The target was RNA 2',3'-cyclic phosphodiesterase from Bacillota.

Target sequence: MRLFIAIPVSPAVRAALLHTAAQMKRLGSGTFARPENLHLTLAFLGETERLAAARGALDRACEKAAPFSMAVGGLGRFGDLWWAGVEENARLEHLALEIQQTLREEGFAIERRPWKPHITLVRRWRGPDPDLCLPDTAMSVEWVSLLKSERVDGRLVYTELYRRPL

Starting minibinder sequence: SLEEAIRRLEERKKILREKGDYTHSMAAIEYAHYAKTEAGEDGKESGMTEEEREELEKYVEDFIKYLDKFINQ

Backbone model:
Amino acid sequence: MRLFIAIPVSPAVRAALLHTAAQMKRLGSGTFARPENLHLTLAFLGETERLAAARGALDRACEKAAPFSMAVGGLGRFGDLWWAGVEENARLEHLALEIQQTLREEGFAIERRPWKPHITLVRRWRGPDPDLCLPDTAMSVEWVSLLKSERVDGRLVYTELYRRPL
Amino acid sequence: SLEEAIRRLEERKKILREKGDYTHSMAAIEYAHYAKTEAGEDGKESGMTEEEREELEKYVEDFIKYLDKFINQ
């Protein structure tokens, strides 16, 4: 299984991102994230069958956490991958670092990551750079998800194997 | 091949991390995860046509060219 930890977006953030994606689709083309796949990745675990260890690490990392608010807004890119940004948030950064640390303690090969939270909107963008305003949309972070990523019937599918309430 | 392109992307990720370019090393992590998911595991059915594999390979190669701008500065 290819596993990762993420925060799925709220319905309100999803709606805002899909509205922006619809505007982008009128300007160019690419492989857009499915609405149900919109998320903020916290850690990639890679290929593993160690589901129980991943759940245990997530439980430990979140033991003293509480729900918090985060703001999603702004557009950025990595080459032809475009993403929505997340406003600076110490609570979110701390949660991500705790999750990554507990996963390393469980023996997962968690790469050191720069702190640049983002929500992928589209890959393989072809067209003019979108000159769009993505207004800030706040959401409450109430849980983190352990997800399996796979290609099913030609589609990228994320299956939630576990969720840990904060 | 797609697998070779993914391997070369993994190399760029490591180089960018070693140079302290954490923004582009994270981008490389995201692209590698996406490409490996689309390609599937060895011996697993991906449902990807040969044309789709070639397009994904070109996508990864184009992203490597983008990353090389930041490696070769």

Nothing was measured in the lab: all structures and outcomes here were computed predictions.

The first candidate carried T37→F in binder helix 2, where threonine had hydrogen-bonded to target S149 and rested against E150 and L156. Relative to the parent sequence (the best design so far), the swap made the predicted interaction weaker. The binder could not be placed reliably, perhaps because the ring was too bulky for this site.

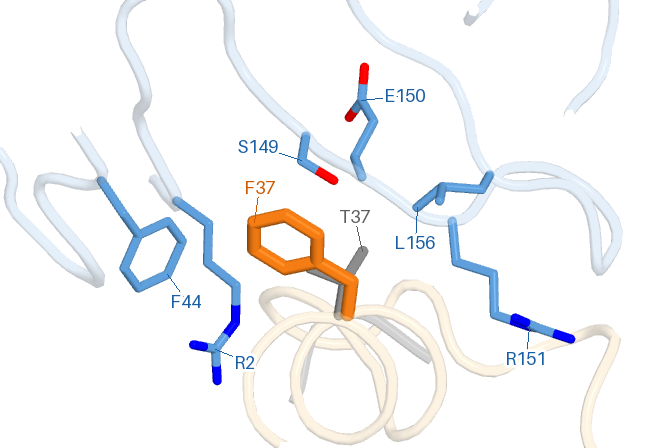
T37→F beside target R2, F44, S149, E150, R151 and L156, with the old side chain gray, the new one orange and target residues blue. Dashes in these pictures mark polar contacts in a single prediction; the text counts only contacts that most of the models share.

Y59→E replaced a helix 3 tyrosine that lay against target R123 and R124. Modelled binding rose, and this became the parent sequence. E59 touched only R124, while binder E30 gained a hydrogen bond to target T120 and lost its salt bridge to R113. A negative charge plausibly suited the arginines near position 59, although it formed no salt bridge.

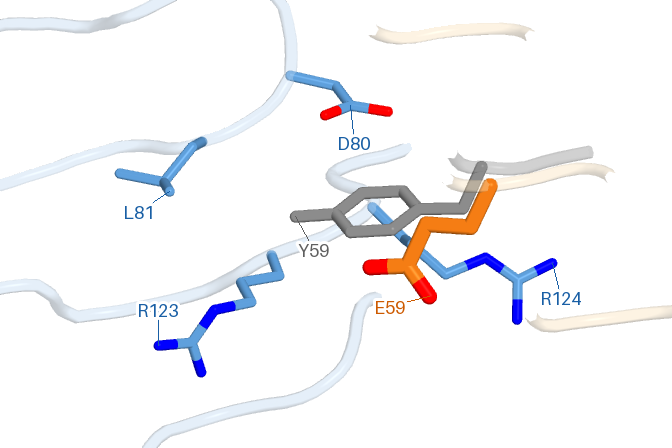
Y59→E with target D80, L81, R123 and R124.

E30→N + Y34→D changed two helix 2 residues. E30 had touched target F44 and hydrogen-bonded to H118 and T120, and Y34 had leaned on target R123. With these swaps, the predicted complex weakened greatly. No dependable pose emerged, and the blame could not be divided between the two changes.

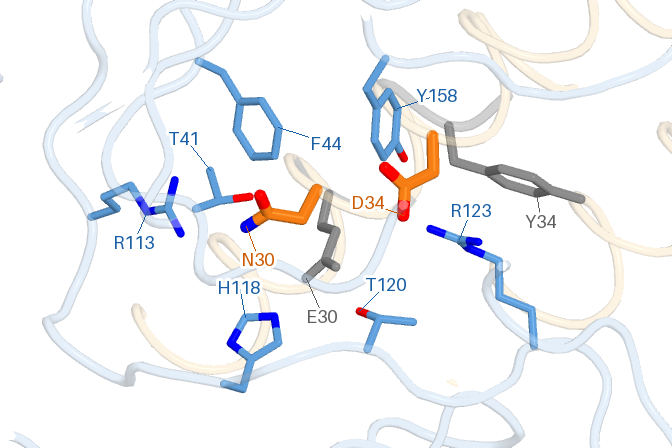
E30→N + Y34→D laid onto the parent's pose, near target F44, H118, T120 and R123.

S46→D altered a binder loop residue whose backbone hydrogen-bonded to target R151. Computed against the parent sequence, the outcome was negative for binding. D46 made no stable target contact, and binder I29 and E30 lost touch with target F44. Since the original bond came from the backbone, aspartate may have changed the loop's shape.

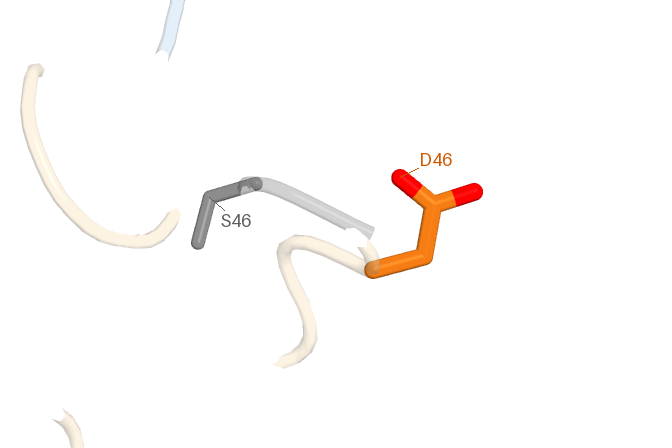
S46→D with the old binder laid onto the new pose and no target residue close enough to draw.

E30→G removed the binder side chain that met target F44, H118 and T120. Compared with the parent sequence, the predicted interaction was far weaker. The binder's placement became uncertain. Glycine could not replace the carboxylate's hydrogen bonds and may also have loosened the helix.

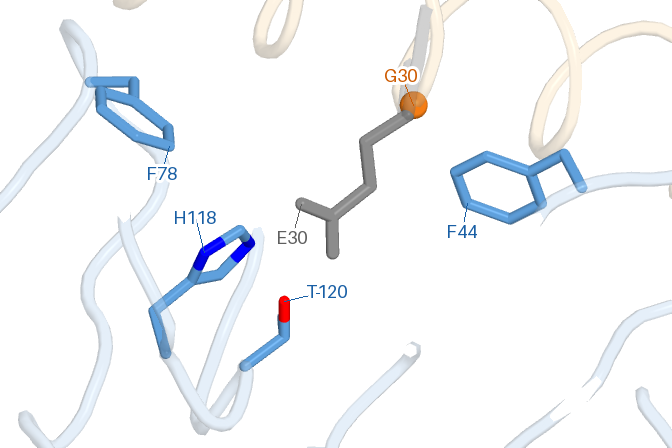
E30→G laid onto the parent's pose, with target F44, F78, H118 and T120.

E52→N was tried in helix 3, where glutamate formed a salt bridge with target R151. Binding dropped sharply, per the model. N52 only grazed R151, and a new bridge between binder D62 and target R124 did not compensate. The lost charge and shorter reach probably both mattered.

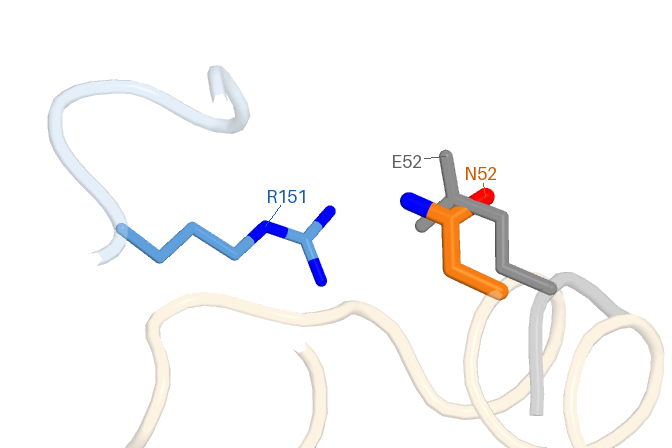
E52→N beside target R151.

E52→Q replaced the same partner of target R151 with an amide of similar length. Owing to this swap, the modelled complex weakened. Q52 also scarcely reached R151. The two amides together suggested that the position needed its charge, and that keeping the length limited the damage.

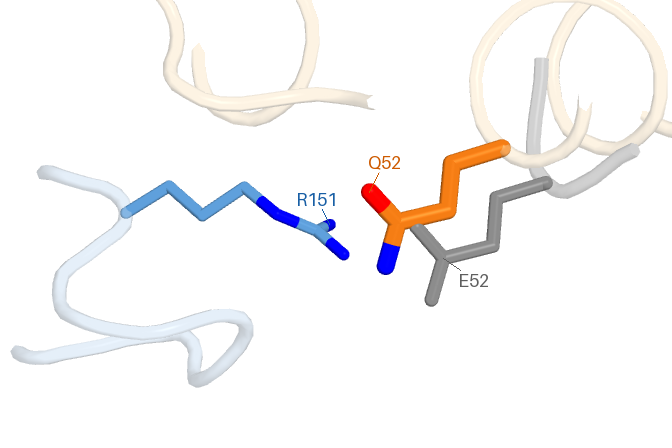
E52→Q beside target R151.

G47→E added a side chain to a binder loop glycine that just brushed target R151. The computed outcome was about flat for binding, and the swap was not kept. The new glutamate hydrogen-bonded to the backbone of target D153 but sat near its negative charge, and binder S46 lost its bond to target R151. These effects may have cancelled.

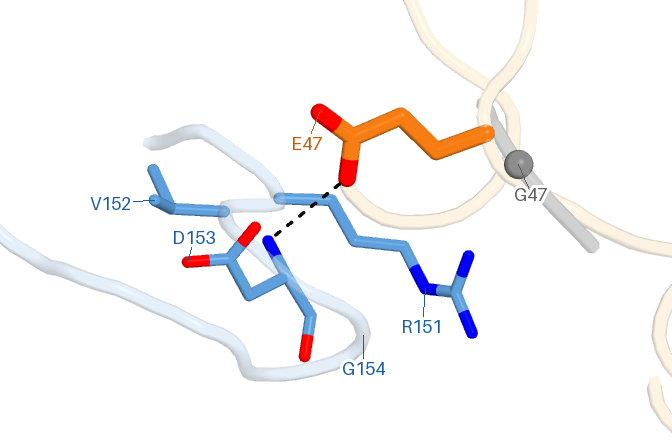
G47→E with target R151, V152, D153 and G154.

T37→S + E59→F changed the binder threonine next to target S149, E150 and L156, along with the glutamate resting on target R124. Relative to the parent sequence, the pair made the predicted interaction stronger, and both were carried forward. S37 kept the S149 hydrogen bond but lost the packing. F59 lay against target R124 and R126, possibly through cation–π interactions, and binder Y34 gained a hydrogen bond to target R124. This candidate alone could not show which swap helped.

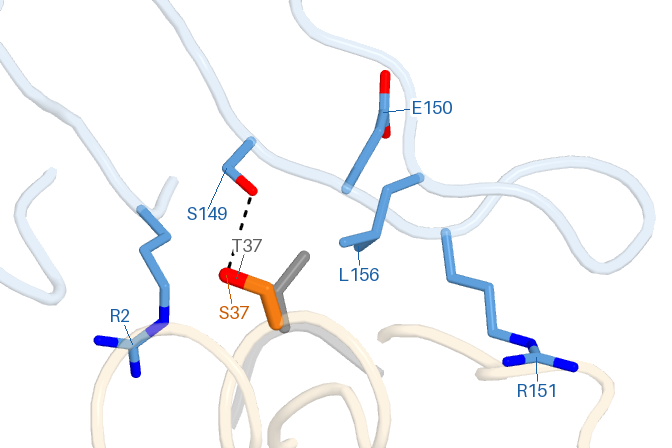
T37→S with target R2, S149, E150, R151 and L156.

S37→T restored threonine where serine had only hydrogen-bonded to target S149. Binding rose, per the model, giving a new parent sequence. T37 again fitted against target S149, E150 and L156, though without the hydrogen bond. Its methyl group probably filled space that serine left empty and phenylalanine overfilled. With position 37 restored, the gain over the E59 parent could be assigned to F59.

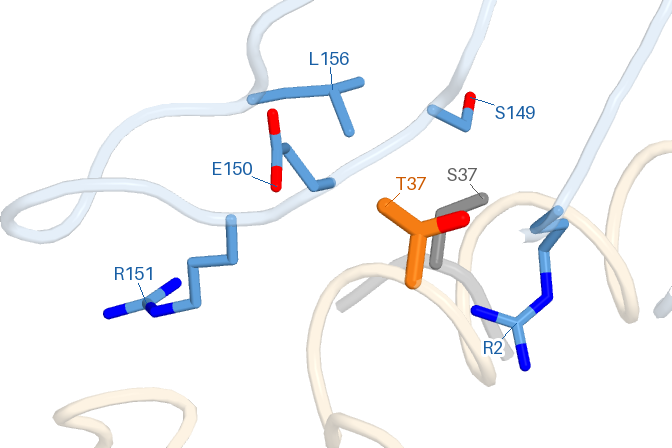
S37→T with target R2, S149, E150, R151 and L156.

F59→W enlarged the binder ring lying on target R124 and R126. As a result, the predicted complex weakened greatly. W59 hydrogen-bonded to target D80 and touched R123 and R124, but left R126, and binder Y31 lost its packing against target D80. Since tyrosine had also trailed phenylalanine, the site seemed to prefer a compact, nonpolar ring over other aromatics.

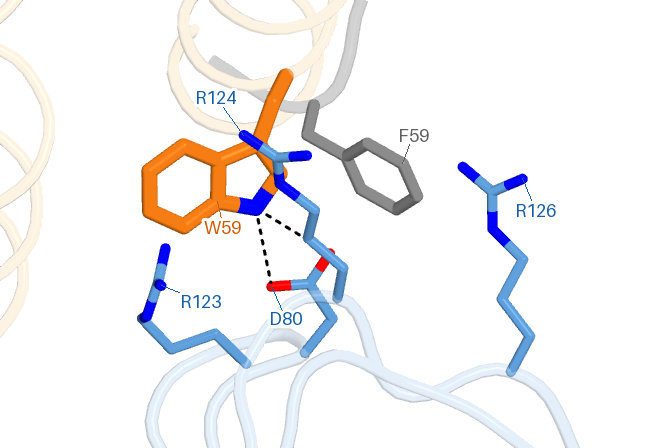
F59→W with target D80, R123, R124 and R126.

E30→F + L56→V replaced the glutamate that touched target F44 and bonded to H118, plus a helix 3 leucine resting on target R124. Computed against the parent sequence, the outcome was strongly negative for binding. No reliable pose was found. Earlier results made the loss of binder E30 a likely cause, but L56→V was never tested alone.

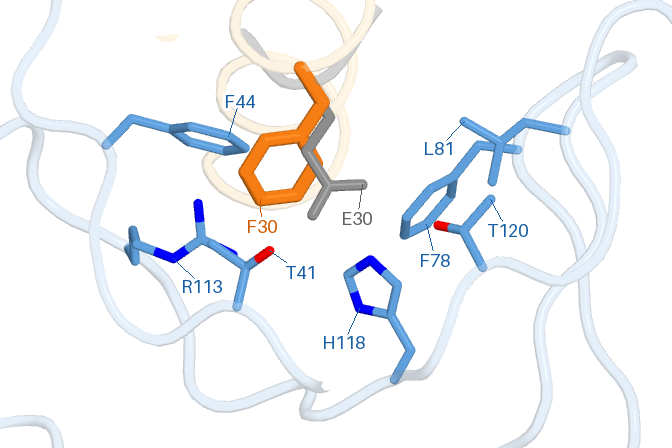
E30→F laid onto the parent's pose, near target F44, F78, L81, H118 and T120.

E41→R reversed the charge of a binder loop residue that sat against the like-charged target E47. The swap made the predicted interaction far weaker than the parent's. R41 found no lasting partner, and binder R17 and H33 lost their packing with target E111 and F4, respectively. Repulsion from nearby target R2 may have outweighed any relief at E47.

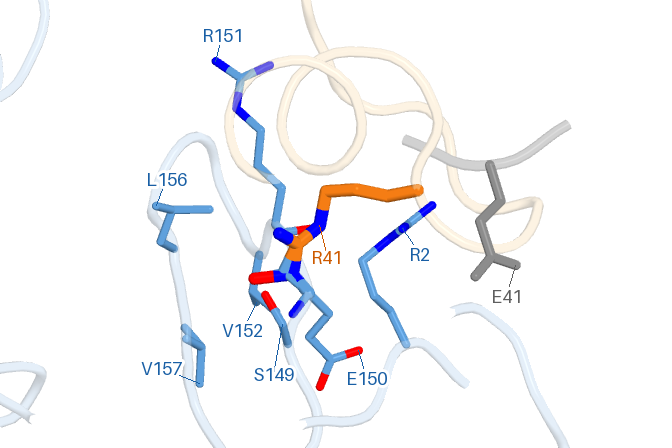
E41→R near target R2, S149, E150 and R151.

E30→S put a small hydroxyl side chain in place of the glutamate contacting target F44 and H118. Modelled binding fell steeply. The binder adopted a different pose, with S30 touching target A15 and hydrogen-bonding to its backbone. This suggested that glutamate's reach and carboxylate helped anchor the original arrangement.

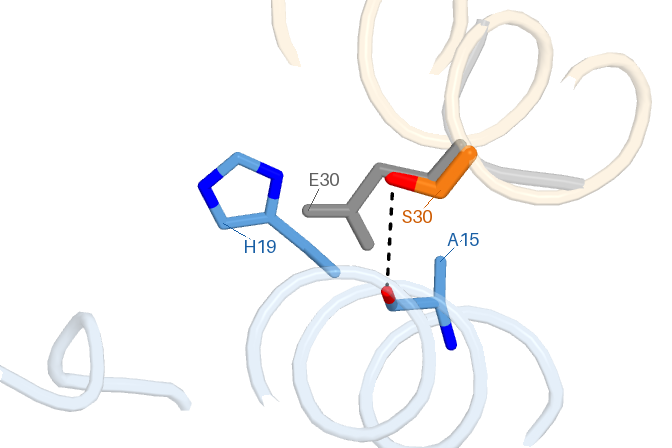
E30→S with the old binder laid onto the new pose, beside target A15 and H19.

K36→D reversed the charge of a helix 2 lysine that lay along target R2. Owing to the swap, the computed complex weakened greatly. D36 did form a salt bridge with R2, but the pose shifted, separating binder M26 from target H118 and binder I29 from target F44. The short side chain may have made its bridge at the expense of this packing.

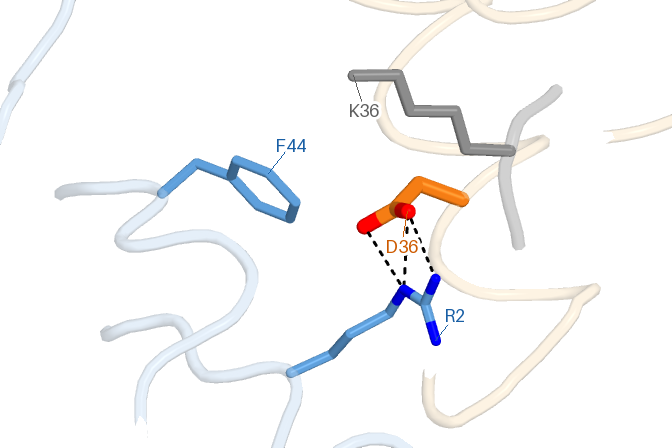
K36→D with target R2 and F44.

F63→H changed a helix 3 ring that rested on target F78. The computed outcome was strongly negative for binding. H63 left F78 and only skimmed target D80, while binder M26 and E30 lost packing with target H118 and F44, respectively. The smaller, more polar ring was probably a poor hydrophobic partner for F78.

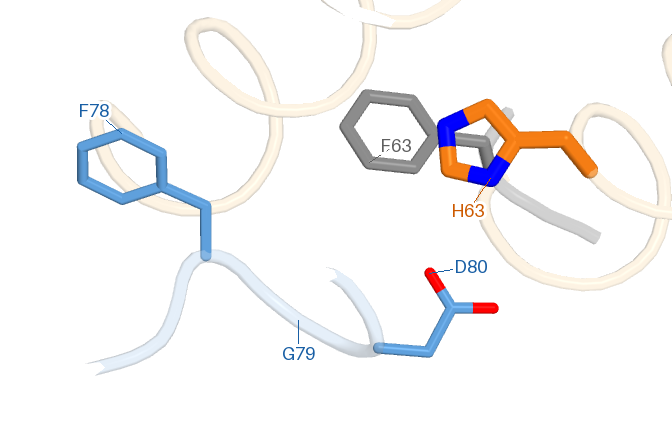
F63→H with target F78, G79 and D80.

I29→E introduced a charge in helix 2, where isoleucine touched target F44 and E111. Relative to the parent sequence, it made the predicted interaction stronger and was carried forward. E29 kept the F44 contact and formed a salt bridge with target R113, and binder T37 regained its hydrogen bond to target S149. Glutamate's methylene groups likely preserved the packing while its tip paired with the arginine.

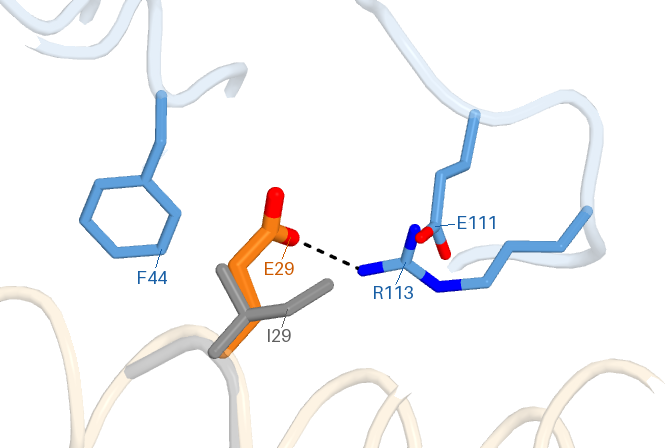
I29→E with target F44, E111 and R113.

K36→R was tried at the binder lysine that lay against target R2 and hydrogen-bonded to it through the backbone. Binding held roughly steady, per the model, and the parent sequence was retained. R36 still touched R2, but lacked that bond and brought two positive charges close. A long side chain seemed to be tolerated here despite its charge.

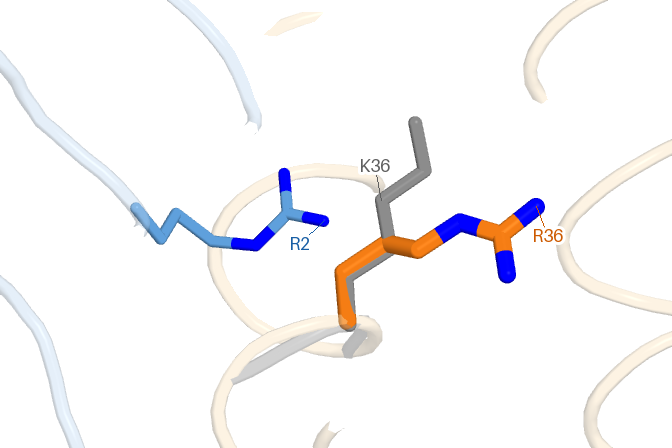
K36→R beside target R2.

The best design carried I29→E + Y59→F relative to the start. It was predicted to bind far better than the starting sequence, and its interface was modelled with confidence.

Final sequence: SLEEAIRRLEERKKILREKGDYTHSMAAEEYAHYAKTEAGEDGKESGMTEEEREELEKFVEDFIKYLDKFINQ

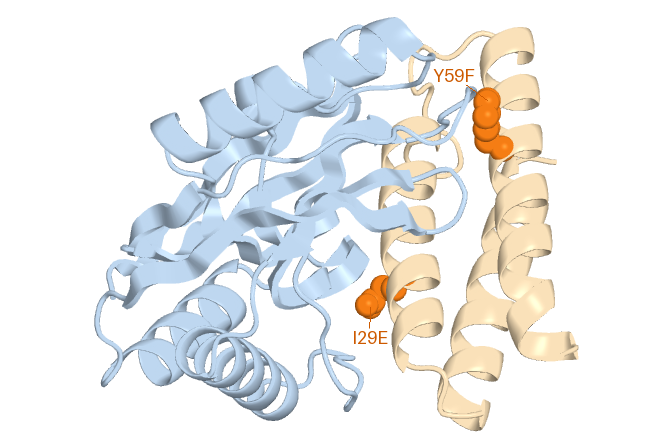
The final complex, with the target pale blue, the binder pale orange and the side chains that differ from the start as orange spheres.

The predictions favored an interface built on binder helix 2. Position 30 needed glutamate, hydrogen-bonded to target H118 and T120, and every candidate without it fared far worse. Glutamate at binder position 29 combined packing against target F44 with a salt bridge to R113, and threonine at binder position 37 fitted target S149, E150 and L156. Binder M26, Y31, H33 and Y34 added broad contact, though none was varied alone.

On helix 3, the predictions favored glutamate at 52 for target R151, phenylalanine at 59 for target R124 and R126, and phenylalanine at 63 for target F78. In the binder loop they preferred E41 to arginine and S46 to aspartate. They disfavored bulky rings at binder position 37, tryptophan at 59, neutral amides at 52 and histidine at 63. They also argued against reversing a charge just to complement one neighbor, as at binder positions 36 and 41: a new salt bridge came with better predicted binding only where the surrounding packing largely survived.